# Designing a minibinder against the N-terminal helix of a Rhodococcus NTF2-family protein

The most distinctive residue of this site is an arginine partway along a helix near the target's N-terminus, with leucines, a valine and glutamates around it. The target is a nuclear transport factor 2 family protein from Rhodococcus, and the sequence shown may be one domain of it. The binder is an 85-residue minibinder. Structures and binding effects alike are computed here, not measured in any experiment.

Target sequence: MSDHALLARLELLEGRVGELEDHRDITQLIAFIGPACDSGAADAFADRFLPDGVYNVGARAFVGSDQVRKVVAEGRHLEYMAAGCAHLMTPPHIEVDGDRAVAVNYTVLAIHSTETELWEPRRVSANRWMLRRVDGAWKVQDRSIDVLDGSASARELLGAVLGASNVF

Starting design: SELIEILKRLVRLLQILIANMDSGDPEEAMEEAEVLIEIIEELIEEIENNDDFKGDEEVEEIIEELKEKLEYLQERLKELQKQMR

Here is the predicted structure of the unmutated complex.
């Protein structure tokens, strides 16, 4: 086998395996976020974002690592944890282009009610993830969330990546 | 050397595919694993039939690592194919 033929086959295989690795790594990143959030692991949660990454929840944006950490460490999330909560992440749809990726999925926030002794879905949200590979690791550049309450904005957030050669 | 770097790239591909097989998405990676096995087997045969590499300890060590991981990958493929049936 010639060296050029071997190298060409190797490069093609590395490309295909790299795509598999990217999808798996991004899926694992998204799957990590719920447990990190619900366990109060604010540093682990924030570490999955780029230092200048953004967590955008509509009316409020948490910009940069210190702000992103506060999503878990402060405010209403502490009340959710005290009651008992789960941010359930669905498997994402992922589009990868080199060192950039876009993903969409749903979050179902389930909360334990001390009054009813039941676990109730509090809300369902659309997530759009803008991701970058930096130093061999995928990180979140922007996570944008909208509640699926019938508004067009949440549907637009999900729909923008579908069919999606132009999402980059 | 250039050969050593190619062998290291093959070891890396084996590690990635083994990890993918162990995570439970076997159908997605099986075609790539079969292609990688074919490439590695062809290259090992070429190296072992080439006297220029006899006694090269670094090449021999990487070849042994490739063979070990290749055997593991082939065993995992057989196990996963049985689970899918």
């Amino acid at each position: 086998m010639s060296d050029h033929a071997l190298l060409a086959r190797l490069e093609l295989l590395e490309g295909r395996v790299g795509e598999l690795e990217d999808h798996r790594d991004i899926t694992q990143l998204i799957a990590f976020i719920g447990p990190a959030c619900d366990s109060g692991a604010a540093d682990a949660f924030a570490d999955r974002f780029l230092p200048d990454g953004v967590y955008n929840v509509g009316a409020r944006a948490f910009v940069g690592s210190d702000q992103v950490r506060k999503v878990v460490a402060e405010g209403r999330h502490l009340e959710y944890m005290a009651a008992g909560c789960a941010h359930l992440m669905t498997p994402p749809h992922i589009e990868v282009d080199g060192d950039r990726a876009v993903a969409v999925n749903y979050t179902v926030l389930a909360i334990h009610s001390t009054e009813t002794e039941l676990w109730e879905p509090r809300r369902v949200s659309a997530n759009r993830w803008m991701l970058r590979r930096v130093d061999g690791a995928w990180k979140v550049q922007d996570r944008s969330i909208d509640v699926l309450d019938g508004s067009a904005s949440a549907r637009e957030l999900l729909g923008a990546v579908l069919g999606a050669s132009n999402v980059f | 050397s250039e050969l050593i770097e190619i062998l290291k790239r093959l070891v890396r591909l084996l590690q990635i595919l083994i990890a993918n097989m162990d995570s439970g998405d076997p159908e997605e990676a099986m075609e790539e694993a079969e292609v990688l096995i074919e490439i590695i087997e062809e290259l090992i045969e070429e190296i072992e039939n080439n006297d220029d590499f006899k006694g090269d300890e670094e090449v021999e060590e990487i070849i042994e690592e490739l063979k070990e991981k290749l055997e593991y990958l082939q065993e995992r493929l057989k196990e996963l194919q049985k689970q899918m049936r």

The arginine is Arg16 of the target. In the starting design it forms salt bridges with Glu31 and Glu32, on the binder's second helix. The binder's first helix supplies Ile6, Leu13, Ile16 and Leu17, which lie against the target's Leu7, Leu13 and Val17. Its Arg9 pairs with the target's Glu14. Further along the second helix, Glu38 and Glu42 form salt bridges with the target's Arg9. Each mutant below is compared with the parent, meaning the best design so far.

## 1. E32R and I39Y

The double mutation E32R and I39Y probably impairs binding, and by a large margin, so the parent stays. Both positions are on the binder's second helix. In the parent, Glu32 forms a salt bridge with the target's Arg16 and touches Leu13, Val17 and Leu20, while Ile39 rests against the target's Arg9. The mutant has no reliable predicted placement, so its new contacts cannot be read. A likely contributor is charge: E32R puts a positive side chain where a negative one met Arg16. The share due to I39Y is unknown.

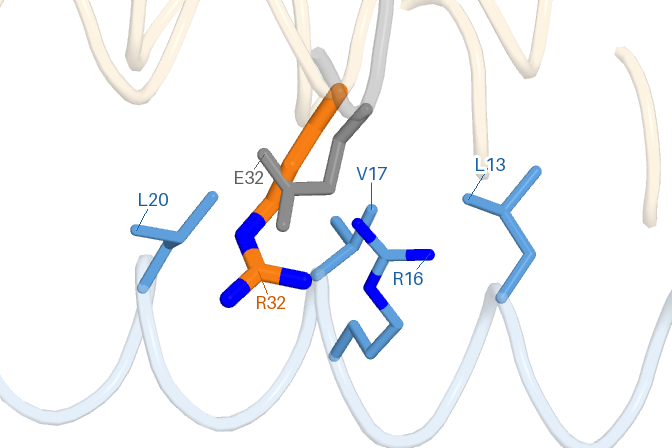
Close-up of E32R, laid onto the earlier design's pose, with the old side chain gray, the new one orange and the target's Leu13, Arg16, Val17 and Leu20 blue. In every panel, a dashed line is a polar contact in that particular model; the description keeps to bonds found in a majority of the models.

## 2. I39E

Engagement of the target by the I39E mutant is predicted to wane, and the parent is kept. This mutation is tested alone, so the effect belongs to position 39. Ile39 offers an apolar surface to the target's Arg9. Glutamate could in principle attract that arginine, but the parent already has Glu38 and Glu42 paired with it. The probable cost is the lost apolar side chain. The model gives no dependable pose for the mutant, so this remains an inference.

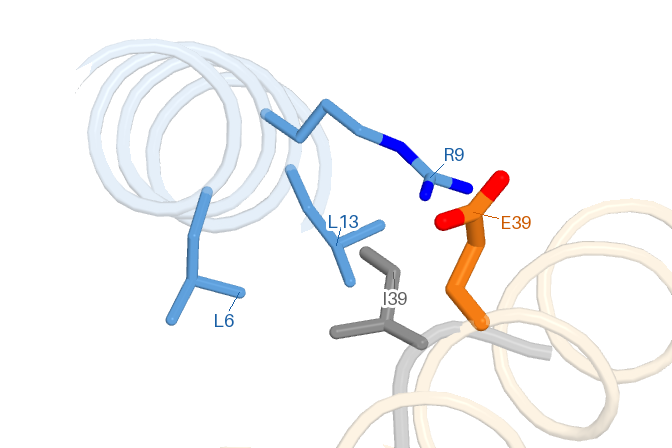
Close-up of I39E, laid onto the earlier design's pose, with the target's Leu6, Arg9 and Leu13.

## 3. E28T and I39L

Introduced into this binder together, E28T and I39L are a predicted setback for binding, and neither is carried forward. Position 28 is near the start of the second helix, where Thr28 still touches the target's Leu20 as Glu28 does. Leu39 reaches more of the target than Ile39, touching Met1 and Leu6 as well as Arg9, and the binder's Leu10 now meets the target's Leu10. Against that, Glu38 loses its salt bridge with Arg9 and Glu32 loses Val17. The lost charge pairing may outweigh the added apolar contact, but the two mutations cannot be separated.

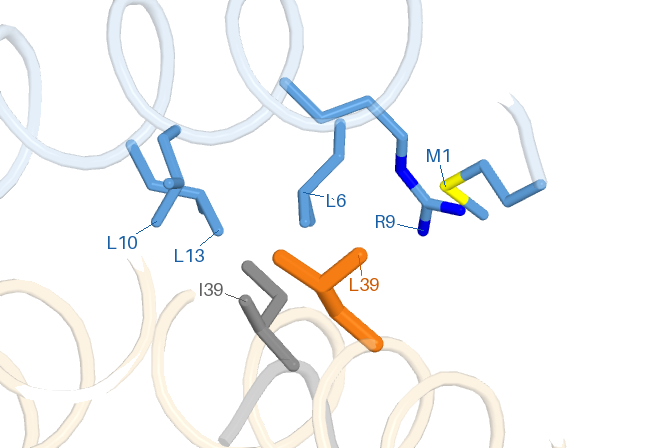
Close-up of I39L, with the target's Met1, Leu6, Arg9, Leu10 and Leu13.

## 4. E2L

Logged for E2L: a binder likely on par with the parent, which therefore stays in place. Residue 2 is at the very start of the binder's first helix. Neither Glu2 nor Leu2 keeps a steady contact with the target. That fits the flat result: with nothing gripped before or after, swapping a charged side chain for a greasy one changes little at the interface.

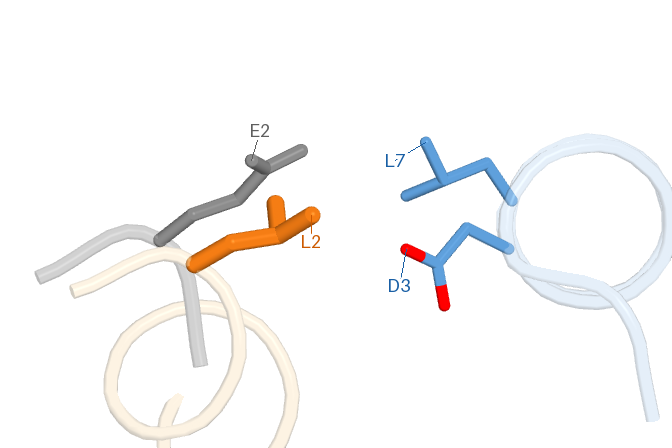
Close-up of E2L, with the target's Asp3 and Leu7.

## 5. L17Y and E28D

The interface with the target after L17Y and E28D is plausibly far less stable, and the parent is retained. Leu17, on the first helix, sits against the target's Val17, and Glu28, on the second, sits against Leu20. Tyrosine is larger than leucine and carries a polar hydroxyl, so it may not fit in the same space. Aspartate keeps the charge of glutamate but is shorter. The mutant lacks a trustworthy pose, and the pair was tested only together, so the blame cannot be assigned.

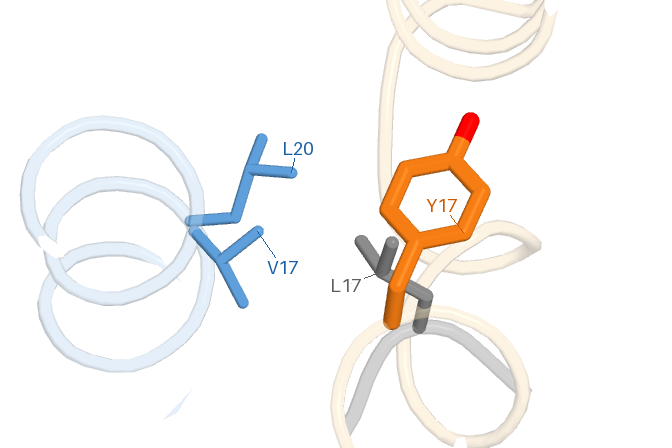
Close-up of L17Y, with the target's Val17 and Leu20.

## 6. I39H and E42V

With I39H and E42V applied, binding to the target is presumably much reduced, and the parent continues unchanged. Both parent residues serve the target's Arg9: Ile39 lies against it and Glu42 forms a salt bridge with it. Valine has no charge to offer an arginine, so losing that pairing probably hurts. Histidine also replaces an apolar side chain with a more polar one. No pose is predicted with confidence, and the two effects remain entangled.

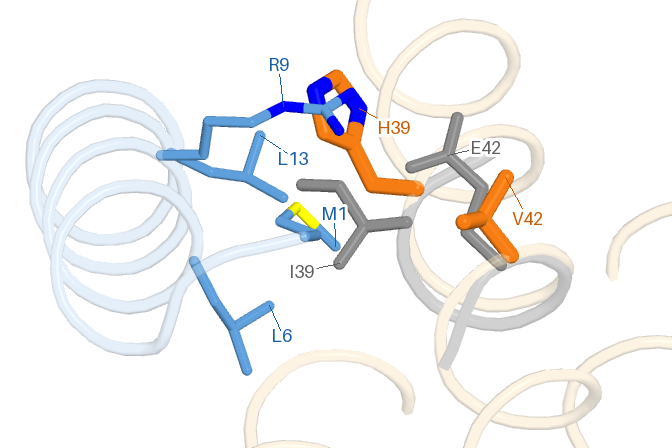
Close-up of I39H and E42V, laid onto the earlier design's pose, with the target's Met1, Leu6, Arg9 and Leu13.

## 7. R9N and S23D

The double mutation R9N and S23D probably impairs binding severely, so it is dropped. Binder Arg9, on the first helix, forms a salt bridge with the target's Glu14 and lies along Leu10. Ser23, in the loop between the helices, hydrogen-bonds to the target's Arg24. Asparagine is shorter and uncharged, so it cannot replace the salt bridge, which is the likelier source of trouble. An aspartate near Arg24 looks compatible on charge alone. With no settled pose and no single mutants, this is only a suggestion.

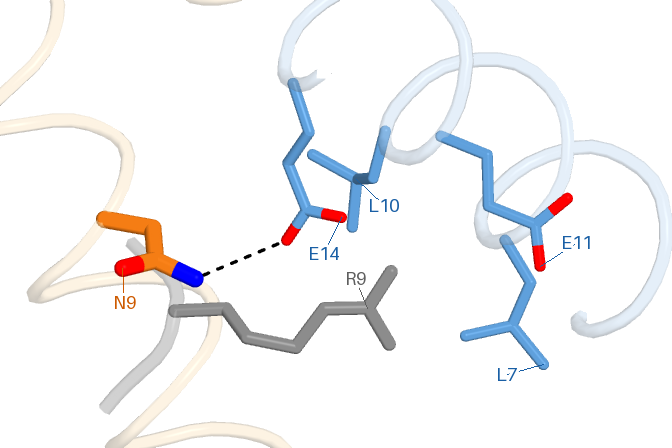
Close-up of R9N, with the target's Leu7, Leu10, Glu11 and Glu14.

## 8. I16R

Engagement of the target by the I16R mutant is predicted to intensify, and this mutant becomes the new parent. Position 16 is on the first helix, where Ile16 touches the target's Val17 and Glu21. Arg16 of the binder keeps both contacts and adds a salt bridge with Glu21, the probable reason for the gain. Nearby, the side chain of Asn20 now hydrogen-bonds to the backbone of the target's Leu20. Leu17 and Glu32 both give up Val17, losses that the prediction evidently tolerates. As a single mutation, I16R earns the credit itself.

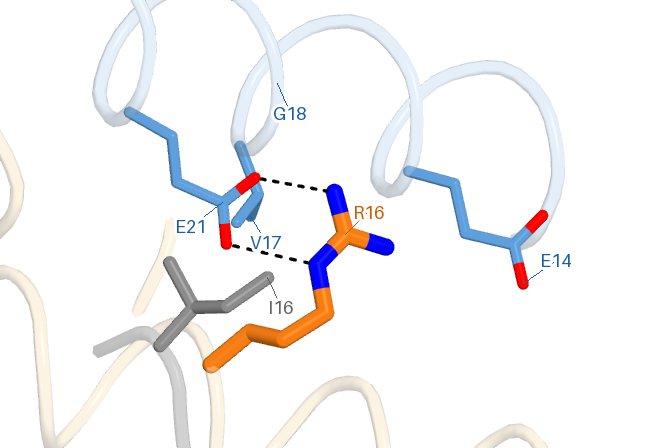
Close-up of I16R, with the target's Glu14, Val17, Gly18 and Glu21.

## 9. N20L and V35A

Introduced into this binder, N20L with V35A is a predicted improvement for binding, and both are carried forward. Asn20, near the end of the first helix, touches the target's Leu20 and hydrogen-bonds to its backbone. Leu20 of the binder gives up that bond but spreads over the target's Leu20, Glu21 and Arg24. On the second helix, Val35 leaves the target's Leu13, and the smaller Ala35 only grazes Arg16. Ser23 also loses its hydrogen bond to Arg24. The broader apolar contact at position 20 may drive the gain, though the pair was not split.

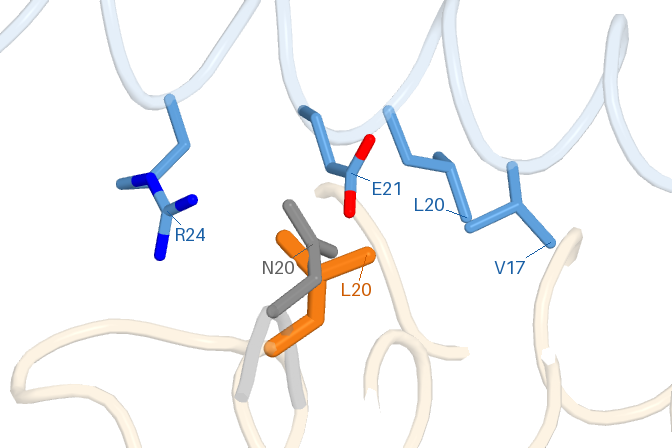
Close-up of N20L, with the target's Val17, Leu20, Glu21 and Arg24.

## 10. E28D and I47H

Logged for E28D with I47H: a binder likely on par with the parent, which remains the reference. Glu28 has only a fleeting contact with the target's His23, and Asp28 has an equally faint one with Leu20. Further down the second helix, Ile47 rests on the target's Leu6, a contact that His47 does not keep. In exchange, Ser23 regains its hydrogen bond to Arg24, and Glu31 forms a salt bridge with Arg16. These polar gains may offset the lost apolar contact.

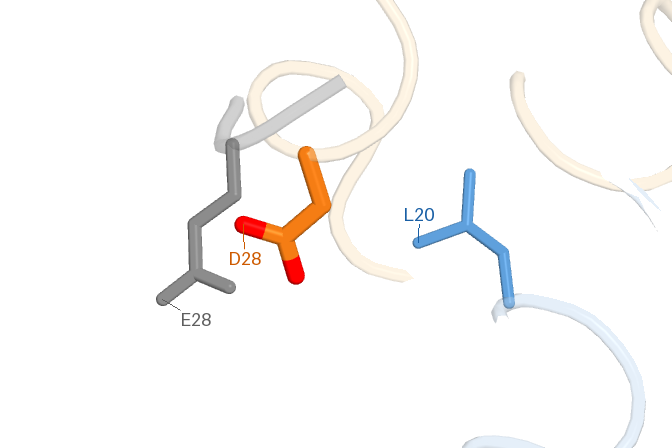
Close-up of E28D, with the old binder laid onto the new pose and the target's Leu20 shown.

## 11. L20V and E31P

The interface with the target after L20V and E31P is plausibly more stable, and this mutant becomes the parent. Val20 is smaller than Leu20; it still covers the target's Leu20 and Glu21 but lets go of Arg24. Residue 31, early in the second helix, has no steady contact with the target either as glutamate or as proline. Elsewhere, Ile6 gains a contact with the target's Asp3. These changes are modest and do not clearly explain the gain, nor do they show which mutation matters.

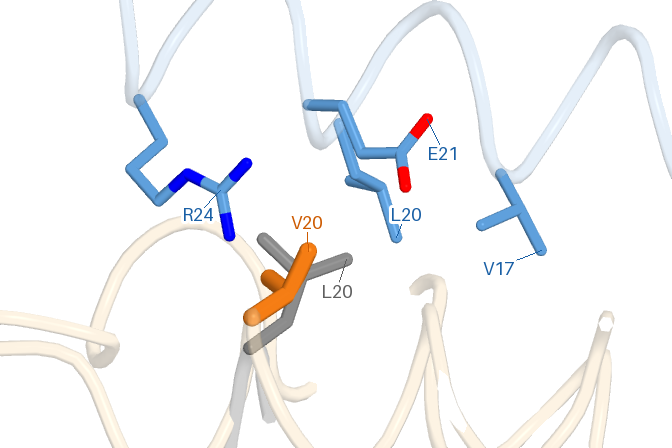
Close-up of L20V, with the target's Val17, Leu20, Glu21 and Arg24.

## 12. L10M and V20K

With L10M and V20K applied, binding to the target is presumably greatly reduced, so the parent stands. Met10, on the first helix, keeps the target's Leu10 and adds Leu6. Val20 touches Leu20 and Glu21, whereas Lys20 loses both and places its positive charge near the target's Arg24. That repulsion is a plausible cause. The whole pose also shifts, and Ile6 loses Asp3 and Leu6, while Leu17 and Glu32 pick up Val17. The mutations were made together, so L10M is not cleared.

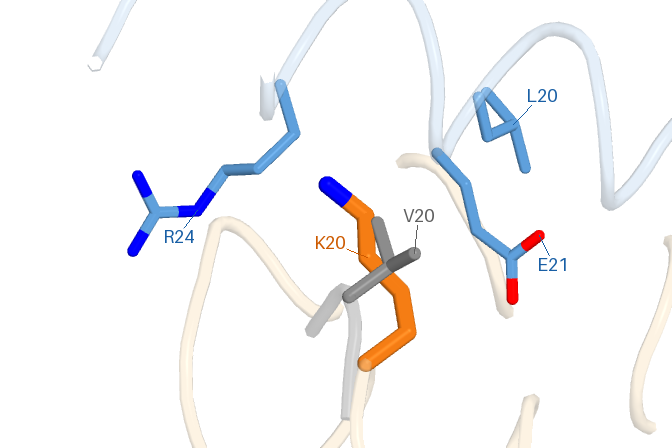
Close-up of V20K, with the target's Leu20, Glu21 and Arg24.

## 13. I6A

The single mutation I6A probably makes no difference to binding, and the parent is kept. Ile6, early in the first helix, touches the target's Asp3, Leu6 and Leu7. The much smaller Ala6 holds only Leu6. On the second helix, Glu46 also loses its contact with Met1, and Ile47 loses Leu6. So many lost contacts would suggest a weaker binder, yet the prediction stays level, and the contacts do not explain why.

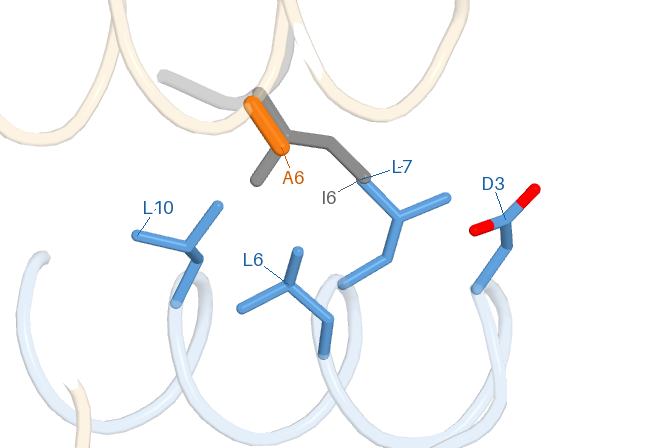
Close-up of I6A, with the target's Asp3, Leu6, Leu7 and Leu10.

## 14. R16I and V20L

Engagement of the target by the R16I and V20L mutant is predicted to wane sharply, and the parent is unchanged. Ile16 still touches the target's Val17 and Glu21, but the salt bridge with Glu21 is gone, a likely part of the loss. Leu20 of the binder keeps the target's Leu20 and trades Glu21 for Arg24. Leu17 gains Val17, and Glu32 gains Leu13, while Ile6 gives up Asp3 and Leu10 gives up the target's Leu10. How much V20L contributes is unresolved.

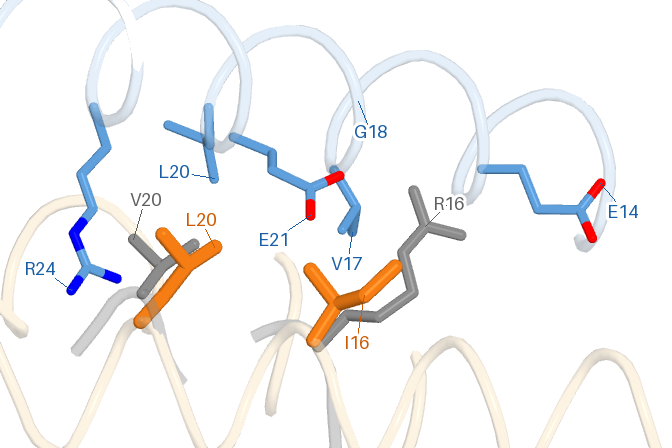
Close-up of R16I and V20L, with the target's Glu14, Val17, Gly18, Leu20, Glu21 and Arg24.

## 15. L3Y

Introduced into this binder, L3Y is predicted to be a neutral change for binding, so the parent carries on. Leu3, at the start of the first helix, only brushes the target's Asp3 and Leu6, and the larger Tyr3 settles more firmly against both. Leu13 also gains the target's Leu10, and Leu17 gains Val17. Meanwhile Ile40 loses the target's Leu13, and Glu46 loses Met1. Gains at one end may simply be balanced by losses on the second helix.

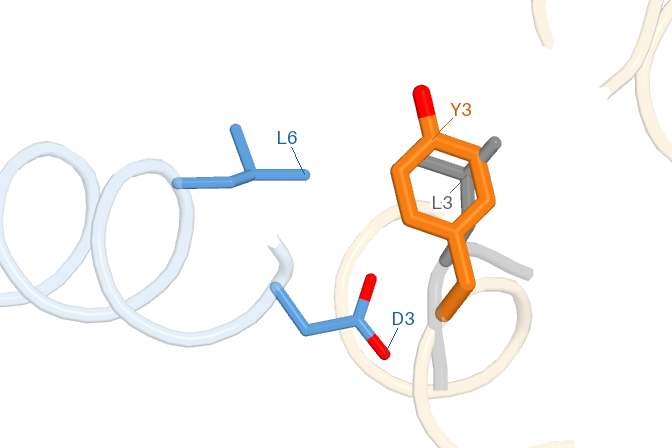
Close-up of L3Y, with the target's Asp3 and Leu6.

## 16. R16V and I39K

Logged for R16V with I39K: a binder likely looser than the parent, which is retained. Val16 stays against the target's Val17 and Glu21 but cannot form the salt bridge with Glu21. Ile39, which in this parent lies against the target's Leu13, becomes a lysine that touches Leu13 and also sits near the positively charged Arg16. Both the lost attraction and the new repulsion are plausible causes, and the data do not divide them.

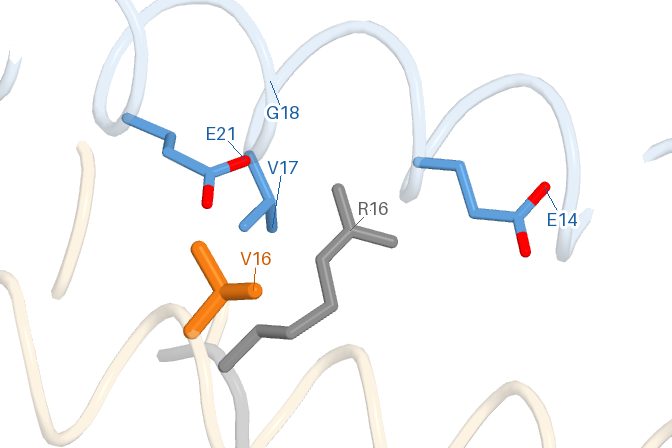
Close-up of R16V, with the target's Glu14, Val17, Gly18 and Glu21.

## 17. R16A and E46Y

The interface with the target after R16A and E46Y is plausibly less stable, and neither mutation is kept. Ala16 is small and uncharged, so it has only a slight touch on Val17 and Glu21 and no salt bridge. Glu46, well along the second helix, contacts the target's Met1 and forms a salt bridge with its Arg9; Tyr46 holds neither steadily. Two charge pairings therefore vanish at once, which probably accounts for the drop, though not for each mutation's share.

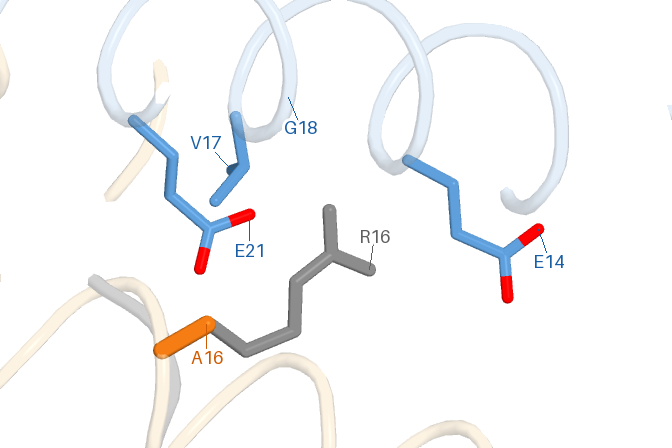
Close-up of R16A, with the target's Glu14, Val17, Gly18 and Glu21.

## 18. L13M and I39W

With L13M and I39W applied, binding to the target is presumably reduced, and the parent is kept. Met13, mid-way along the first helix, retains the target's Leu13, Glu14 and Val17 and adds Leu10. Trp39 reaches Leu6, Arg9, Leu10 and Leu13, where Ile39 touches only Leu13. Yet Glu46 loses its salt bridge with Arg9, and Ile40 loses Leu13. The bulk of tryptophan may disturb its neighbors, but added contact plainly does not guarantee a better prediction.

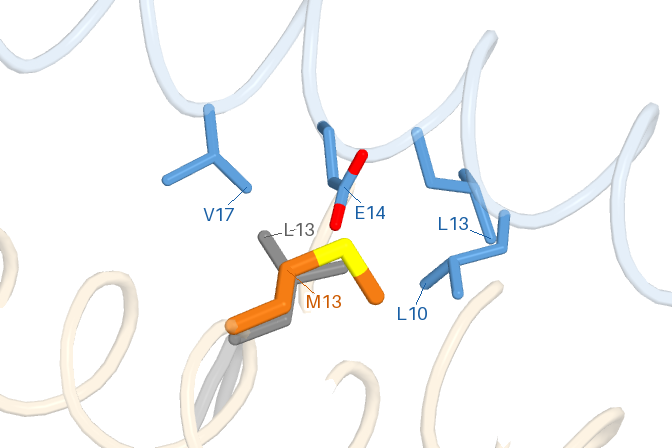
Close-up of L13M, with the target's Leu10, Leu13, Glu14 and Val17.

## The best design

The best design overall is the mutant from trial 11. It differs from the starting design by I16R, N20V, E31P and V35A, and is predicted to bind far better.

Final design: SELIEILKRLVRLLQRLIAVMDSGDPEEAMPEAEALIEIIEELIEEIENNDDFKGDEEVEEIIEELKEKLEYLQERLKELQKQMR

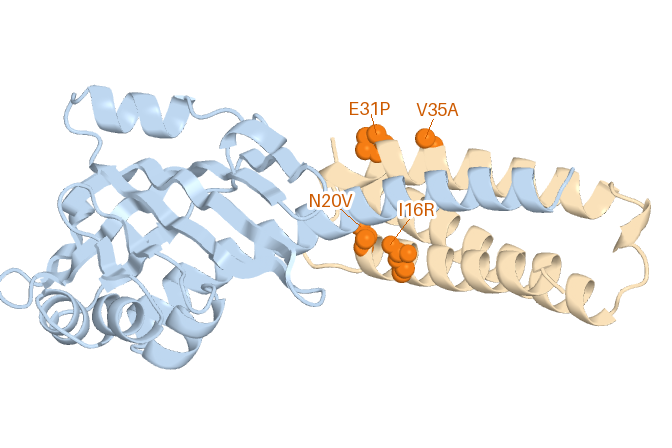
The whole final complex, with the target pale blue, the binder pale orange and the side chains that differ from the start shown as orange spheres.

## What this target wants from a binder

The predictions most clearly favor arginine at binder position 16, facing the target's Glu21. The change from isoleucine helps on its own, and isoleucine, valine and alanine all do worse later, though each arrives with a second mutation.

Position 20 appears to want a modest apolar side chain over the target's Leu20. Leucine and then valine accompany gains, while lysine, close to Arg24, accompanies a large loss. None of these was tested alone.

Position 39 is best left as isoleucine. Glutamate alone is unfavorable there, and tyrosine, leucine, histidine, lysine and tryptophan all appear in weaker pairs.

Acids on the second helix suit the target's arginines: Glu32 faces Arg16, and Glu46 faces Arg9. On the first helix, the binder's Arg9 answers Glu14. Mutants that remove these charges fare worse, but always in combination. Leu13 and Leu17 are also safer kept, on similarly shared evidence.

The first helix's outer end is more forgiving: E2L, L3Y and I6A, each tested alone, change little.

The things to avoid are positive charge near Arg16 or Arg24, loss of an existing salt bridge, and extra bulk added only to gain contacts.